# Mutating a nanobody against dynein light chain roadblock

Target, dynein light chain roadblock from Caenorhabditis: MSDFEETIRRLQSEKGVVGIIVVDSAGRVIHSTIDSDATQSHTAFLQQLCEKTKTSIRELDSSNDLTFLRLRTKKNEIMIAPDKDHVIMVIKDLS

Starting nanobody binder, numbered sequentially along the chain: DVQLVESGGGLVQPGGSLRLSCAASESLAGFHLMAWYRQGPGEQRELVAVIILEELTDYADSVKGRFTISRDNAKNMVYLLMSNLRPEDTAVYYCNRIGYGPWGQGTQVTVSS

Predicted complex (target, then binder):
């Protein structure tokens, strides 16, 4: 087990964290702490949102890049962070 | 590739405190998986503290409650605040991205009476 995978599992138990999903550059799920149905639905929608947001930022300023996207909803907060070869998605409750 | 330079180590008495610094050669804004590791005499390098997405943190059980990792993107810095230090915290401390291979020189922390 890599330091990466072990760290993700430990963070799942930290305050407010509901789920962590990591996808590779091809969009494949490398790691998920939530069930497979929830993983599939979150990944499908959040990857598209992240890509559209990246494009929008570059259209606004071609010298800029999206590094972090934070969404606050009625129930939770969803953080999406492109990081070199991966996209990290964290679902955190508001409590 | 990013270069990370550790500093702030030293000799300290048990119960003392130190703040380690990690200076990055480029913006940390896109580096979301940062960590401090340590390697004691004759030991393998171990993960000590991690900070993900600027705010989610985790610690090795041996340091939980005593160490605090933080980052300051405006200064391109990652920090490790160590308190209530013990002789077993004696090690060379390294800052790195989780899963990244190249290591810096590290900074020596020695805790002895």

All structures and binding effects described here were computed rather than measured.

1. Leu53Phe, Glu55Asn, Arg97Lys and Ile98Leu together were predicted to reduce affinity sharply from the starting design, the initial incumbent. No reliable complex emerged. Binder Leu53 had rested on target Phe68, Met79 and Val90, and binder Glu55 had formed salt bridges with target Arg70 and Lys92. A rigid ring and a lost charge were both plausible liabilities.

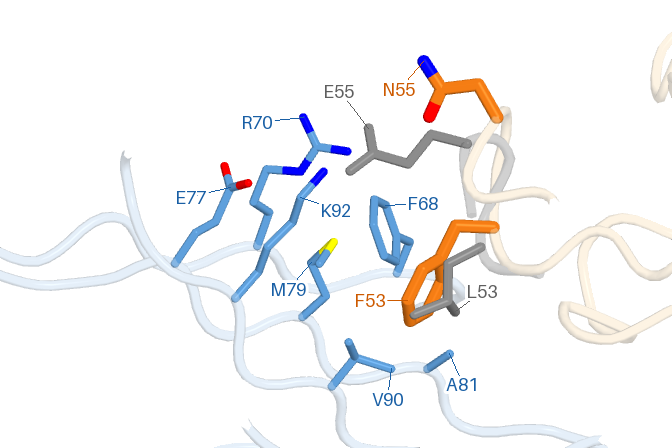
Leu53Phe and Glu55Asn near target Phe68, Arg70, Met79 and Lys92, with old side chains gray, new ones orange and target residues blue. Here and below, any dashes link polar atoms that lie close in one sampled model; the text goes by what most predictions agree on, which may be fewer bonds.

2. Following Leu53Pro and Thr57Lys, predicted affinity decreased steeply, and the binding orientation was uncertain. Binder Thr57 had only grazed the target, so suspicion fell on proline, which constrains the backbone and lacks leucine's reach toward the target's hydrophobic strands.

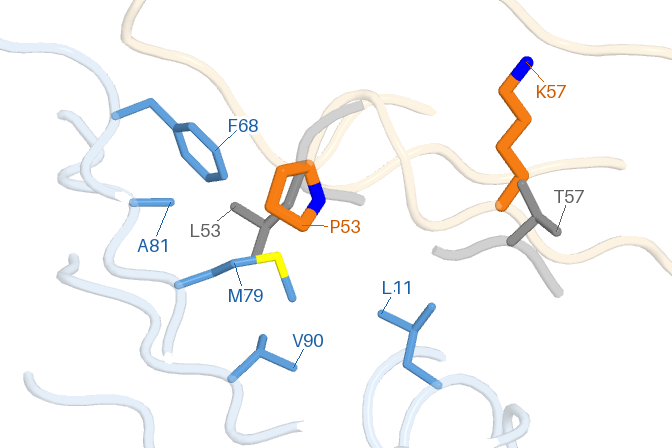
Leu53Pro and Thr57Lys near target Leu11, Phe68, Met79 and Val90.

3. Ala29Phe with Phe31Ile was expected to make the binder inferior to the incumbent. The small binder Ala29 had packed against target Thr67, whereas the larger phenylalanine only brushed it. Binder position 31 remained peripheral. Elsewhere, binder Glu55 lost its salt bridge to target Lys92, while binder Tyr59 gained a backbone hydrogen bond to target Arg10.

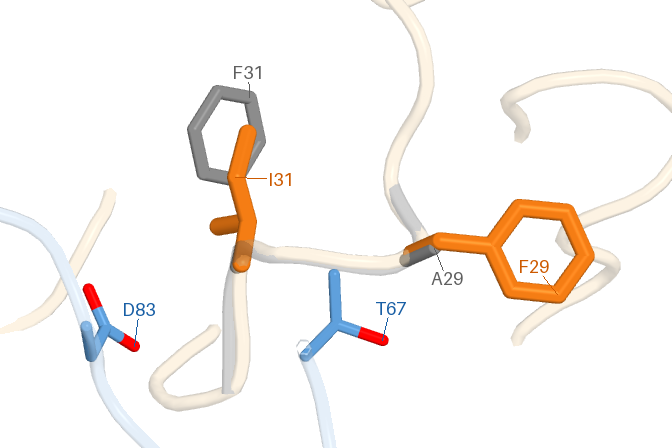
Ala29Phe and Phe31Ile beside target Thr67 and Asp83.

4. The candidate carrying Leu56Ile and Arg97Glu looked like a worse binder in the prediction. Binder residue 56 moved its packing from target Val90 to Val17. The charge reversal replaced a salt bridge to target Asp83 with one to Lys84, but left two acids close together, which probably carried a cost.

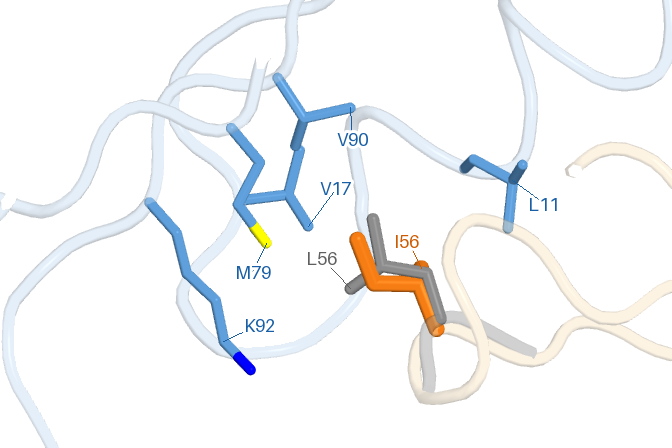
Leu56Ile among target Leu11, Val17 and Val90.

5. Leu53Ile with Leu56Arg was computed to be strongly destabilizing for binding. The binder shifted, and its Ile53 touched target Phe68 and Ala81 but no longer Met79 or Val90. Binder Arg56 exchanged hydrophobic packing on target Val90 for a position near the similarly charged Lys92, suggesting repulsion.

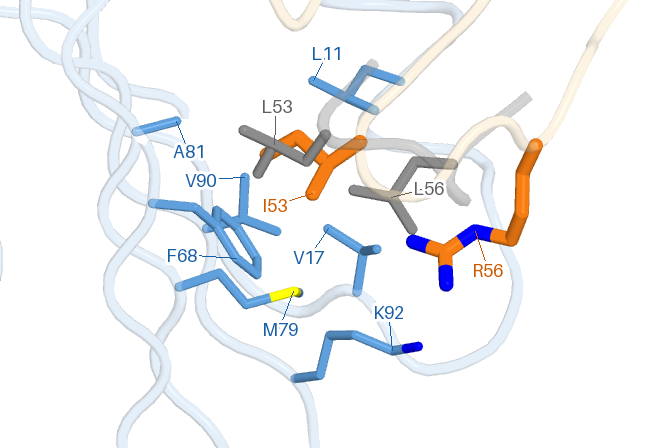
Leu53Ile and Leu56Arg near target Phe68, Ala81, Val90 and Lys92.

6. As a result of Phe31Met and Leu53Met, predicted affinity was neither appreciably gained nor lost. The flexible binder Met53 kept leucine's partners and also reached target Ala81 and Ile88, while binder Met31 stayed marginal. Wider packing did not by itself displace the incumbent.

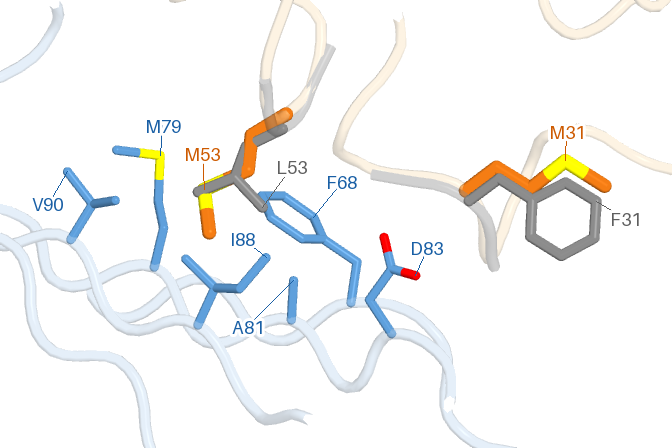
Leu53Met and Phe31Met near target Phe68, Ala81, Asp83 and Ile88.

7. Ile52Phe with Asp58Tyr was modelled as roughly affinity-neutral. Binder residue 52 left target Leu11 for Met79, Ala81, Ile88 and Val90, and binder Tyr58 removed an acid from beside target Glu14. These apparent benefits may have been offset as binder His32 lost its hold on target Asp83, and binder Leu33 on target Phe4.

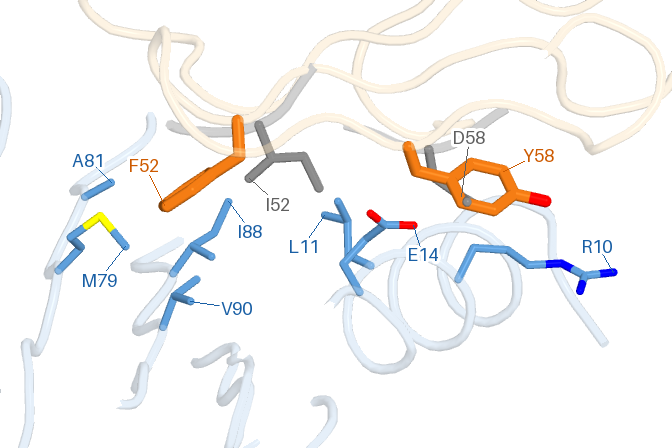
Ile52Phe and Asp58Tyr near target Arg10, Leu11, Glu14 and Ile88.

8. With Leu53Met, Tyr59Leu, Ile98Leu and Gly99Ser, predicted affinity increased, and this candidate became the incumbent. Binder Met53 again spread across the hydrophobic strands. Binder Leu59 made a backbone hydrogen bond to target Arg10, which also gained a salt bridge from binder Asp61. Binder Leu98 added packing on target Thr7, and binder Ser99 brushed target Asp3. No mutation could be credited alone, particularly as Met53 had also appeared in a neutral candidate.

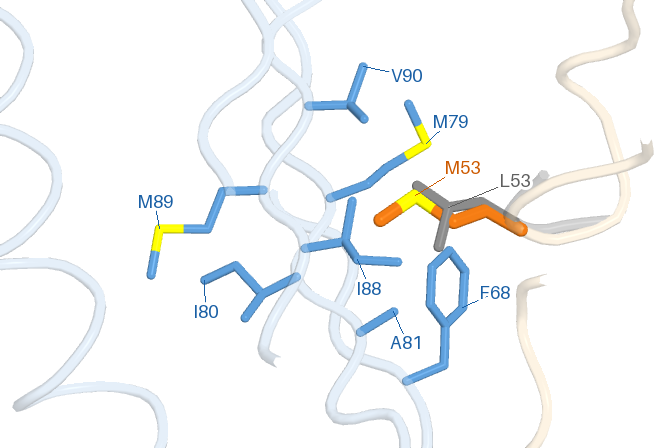
Leu53Met among target Phe68, Met79, Ala81, Ile88 and Val90.

9. Gly30Ile with Ser99Glu was expected to leave the binder on par with the incumbent, and was not retained. Binder Ile30 remained peripheral, but binder Glu99 formed hydrogen bonds with target Ser2 and the backbone of Asp3 and Phe4. An acid suits the start of a helix, although polar contacts lost from binder Leu33, Tyr37 and Glu55 may have cancelled the benefit.

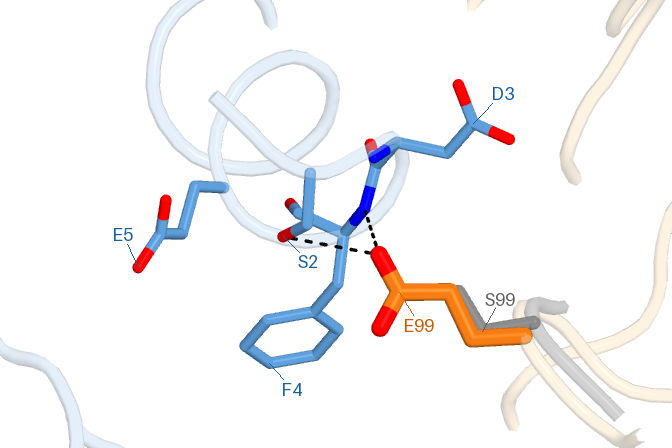
Ser99Glu beside target Ser2, Asp3 and Phe4.

10. The Leu56Arg and Asp58His candidate looked like a far worse binder in the model, with no dependable placement. It gave up the salt bridge between binder Asp58 and target Arg10, and again put a positive charge where binder Leu56 had packed on target Val90. The recurrence pointed toward the arginine without isolating it.

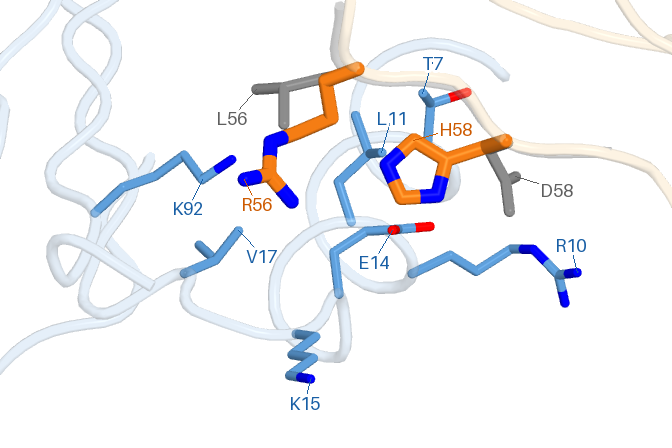
Asp58His and Leu56Arg, overlaid on the earlier design's pose, near target Arg10, Glu14, Val17 and Lys92.

11. Glu55Val with Thr57His was predicted to destabilize binding. Binder Val55 packed on target Met79 but could not replace the salt bridges to target Arg70 and Lys92, and binder residue 57 lost its faint contacts. This basic patch of the target seemed to prefer an acid.

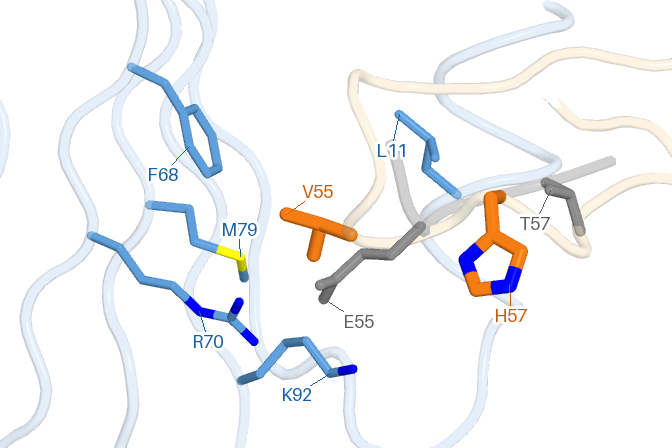
Glu55Val and Thr57His near target Leu11, Arg70, Met79 and Lys92.

12. Through Phe31Leu and Ile52Leu, predicted affinity was gained, and both were carried forward. Binder Leu52 kept target Leu11 and added Ile88, linking the helix to the strands, although binder Leu33 lost contact with target Ile88 and Asp83. Since binder position 31 still only skimmed the target, the reshaped side chain at 52 was the likelier contributor.

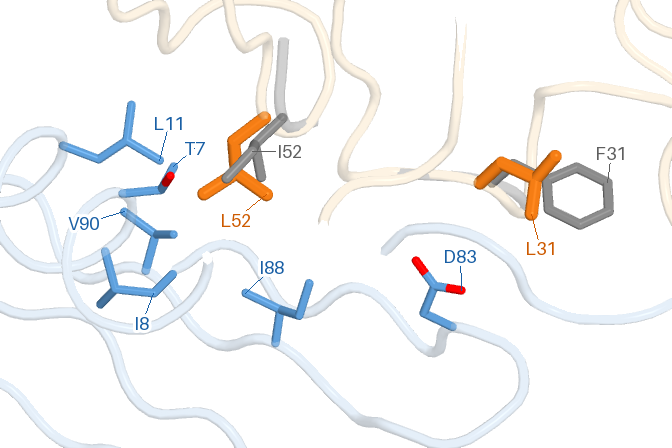
Ile52Leu and Phe31Leu near target Leu11, Asp83 and Ile88.

13. Leu31Phe with Leu56Ser was computed to reduce affinity greatly, and yielded no trustworthy complex. Earlier incumbents had tolerated phenylalanine at 31. The probable cause was therefore serine, too small and polar to reproduce the packing of binder Leu56 on target Val90.

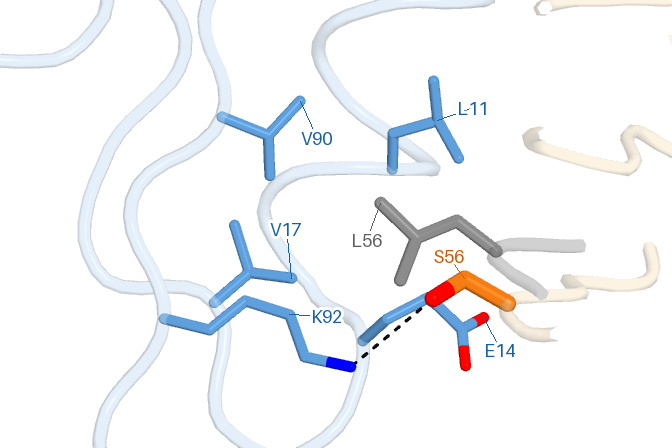
Leu56Ser near target Leu11, Val17 and Val90.

14. After Asp58Gly and Arg97His, modelled affinity increased, giving a new incumbent. Glycine surrendered packing and the salt bridge to target Arg10, but removed a negative charge near target Glu14. Binder His97 replaced its salt bridge to target Asp83 with a hydrogen bond and packed on both Asp83 and Lys84. Binder Glu26, Leu31 and Leu33 also gained contacts with that target loop, perhaps outweighing the salt bridges lost, including that of binder Glu55 to target Lys92.

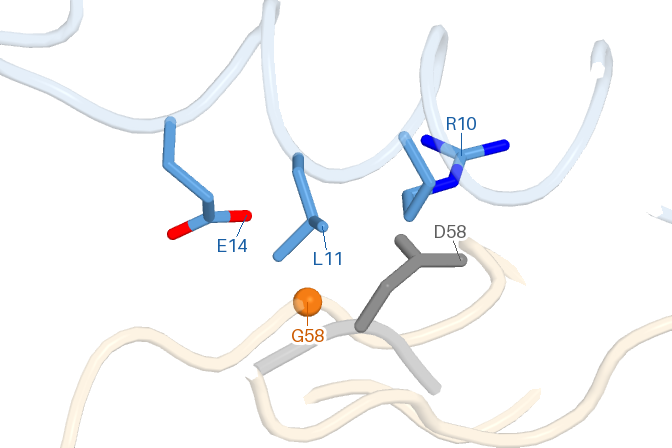
Asp58Gly beside target Arg10, Leu11 and Glu14.

15. Leu28Ile with Met34Leu was expected to make the binder superior to the incumbent, which it replaced. Neither position touched the target consistently before or after, and binder Leu98 lost packing on target Asp83. The contacts did not explain the gain; an effect on the conformation of the binder's CDR1 loop was possible.

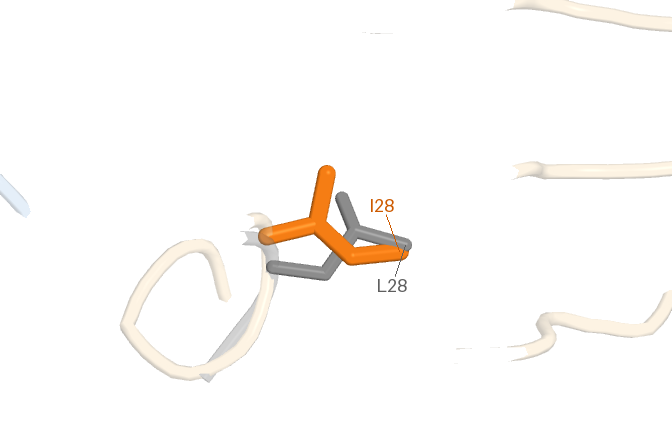
Leu28Ile, with no target residue close enough to be drawn.

16. The candidate combining Val50Arg, Glu55Val, Leu56Lys and Ser99Ala looked far worse in predicted binding, and its orientation was unresolved. Charges replaced binder Val50, which had packed on target Thr7 and Leu11, and binder Leu56, by then against target Leu11 and Val17. The other two mutations removed a salt bridge to target Arg70 and a hydroxyl bonded to target Thr7. Any of these could have contributed.

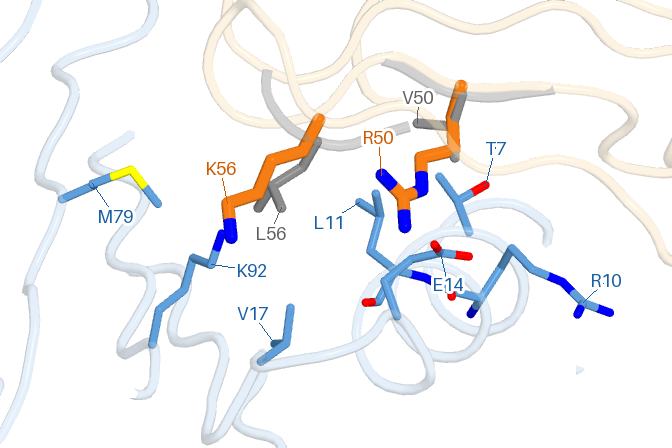
Leu56Lys and Val50Arg, overlaid on the earlier design's pose, near target Thr7, Leu11, Val17 and Lys92.

17. Gly30Arg with His32Gln was modelled as destabilizing for binding. Binder Arg30 gained a salt bridge to target Asp65, and binder Gln32 kept histidine's hydrogen bonds while adding one to the backbone of target Pro82. However, packing on target Phe68 disappeared, as did contacts of binder Tyr100 and Trp103. The new polar bonds apparently could not compensate.

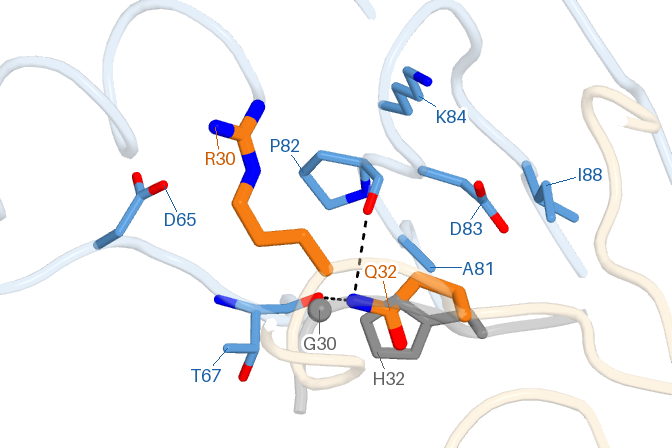
His32Gln and Gly30Arg near target Asp65, Thr67, Pro82 and Asp83.

18. With Ala29Ser and Leu52Phe, predicted affinity was essentially neither gained nor lost, and the incumbent stood. Binder Ser29 remained marginal. Binder Phe52 added target Met79, Ala81 and Val90, but binder Met53 lost target Ile88 and Val90, suggesting that the two neighbors competed for one surface.

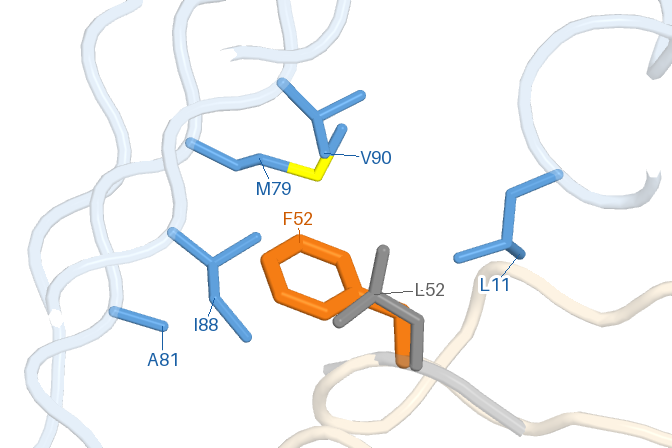
Leu52Phe among target Leu11, Met79, Ala81, Ile88 and Val90.

The best design was candidate 15, which accumulated the mutations of candidates 8, 12, 14 and 15. It was predicted to bind far better than the starting design, with a confidently modelled interface.

Final sequence: DVQLVESGGGLVQPGGSLRLSCAASESIAGLHLLAWYRQGPGEQRELVAVILMEELTGLADSVKGRFTISRDNAKNMVYLLMSNLRPEDTAVYYCNHLSYGPWGQGTQVTVSS

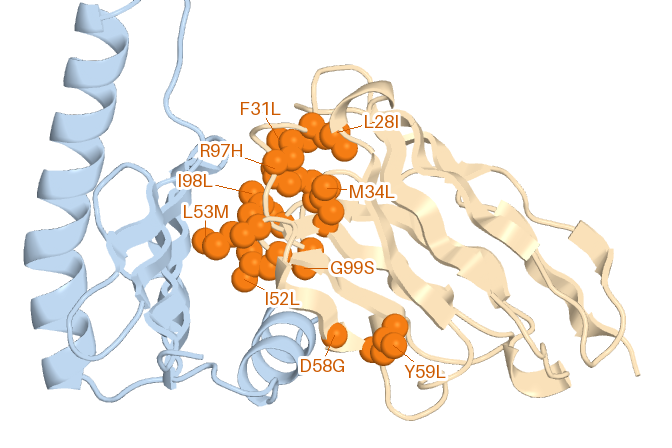
The whole final complex, with the target pale blue, the binder pale orange and side chains that differ from the start as orange spheres.

The predictions favored hydrophobic side chains at the center of this interface. Binder Val50, Leu52 and Leu56 surrounded target Leu11, while flexible Met53 covered target Phe68, Met79, Ala81, Ile88 and Val90. Around that core, they favored an acid at binder 55 facing target Arg70, histidine at binder 32 against target Thr67 and Phe68, and histidine at binder 97 against target Asp83 and Lys84. Binder Leu33, Tyr37, Arg45, Leu47, Asp61 and Ser99 held the target's first helix, where glycine at binder 58 avoided a charge conflict with target Glu14.

The predictions disfavored candidates with charged or small polar residues at binder 56, phenylalanine, proline or isoleucine at 53, no acid at 55, or an acid at 97. Because mutations always came in groups, these preferences remained inferences, and extra contacts offered little when they displaced existing ones.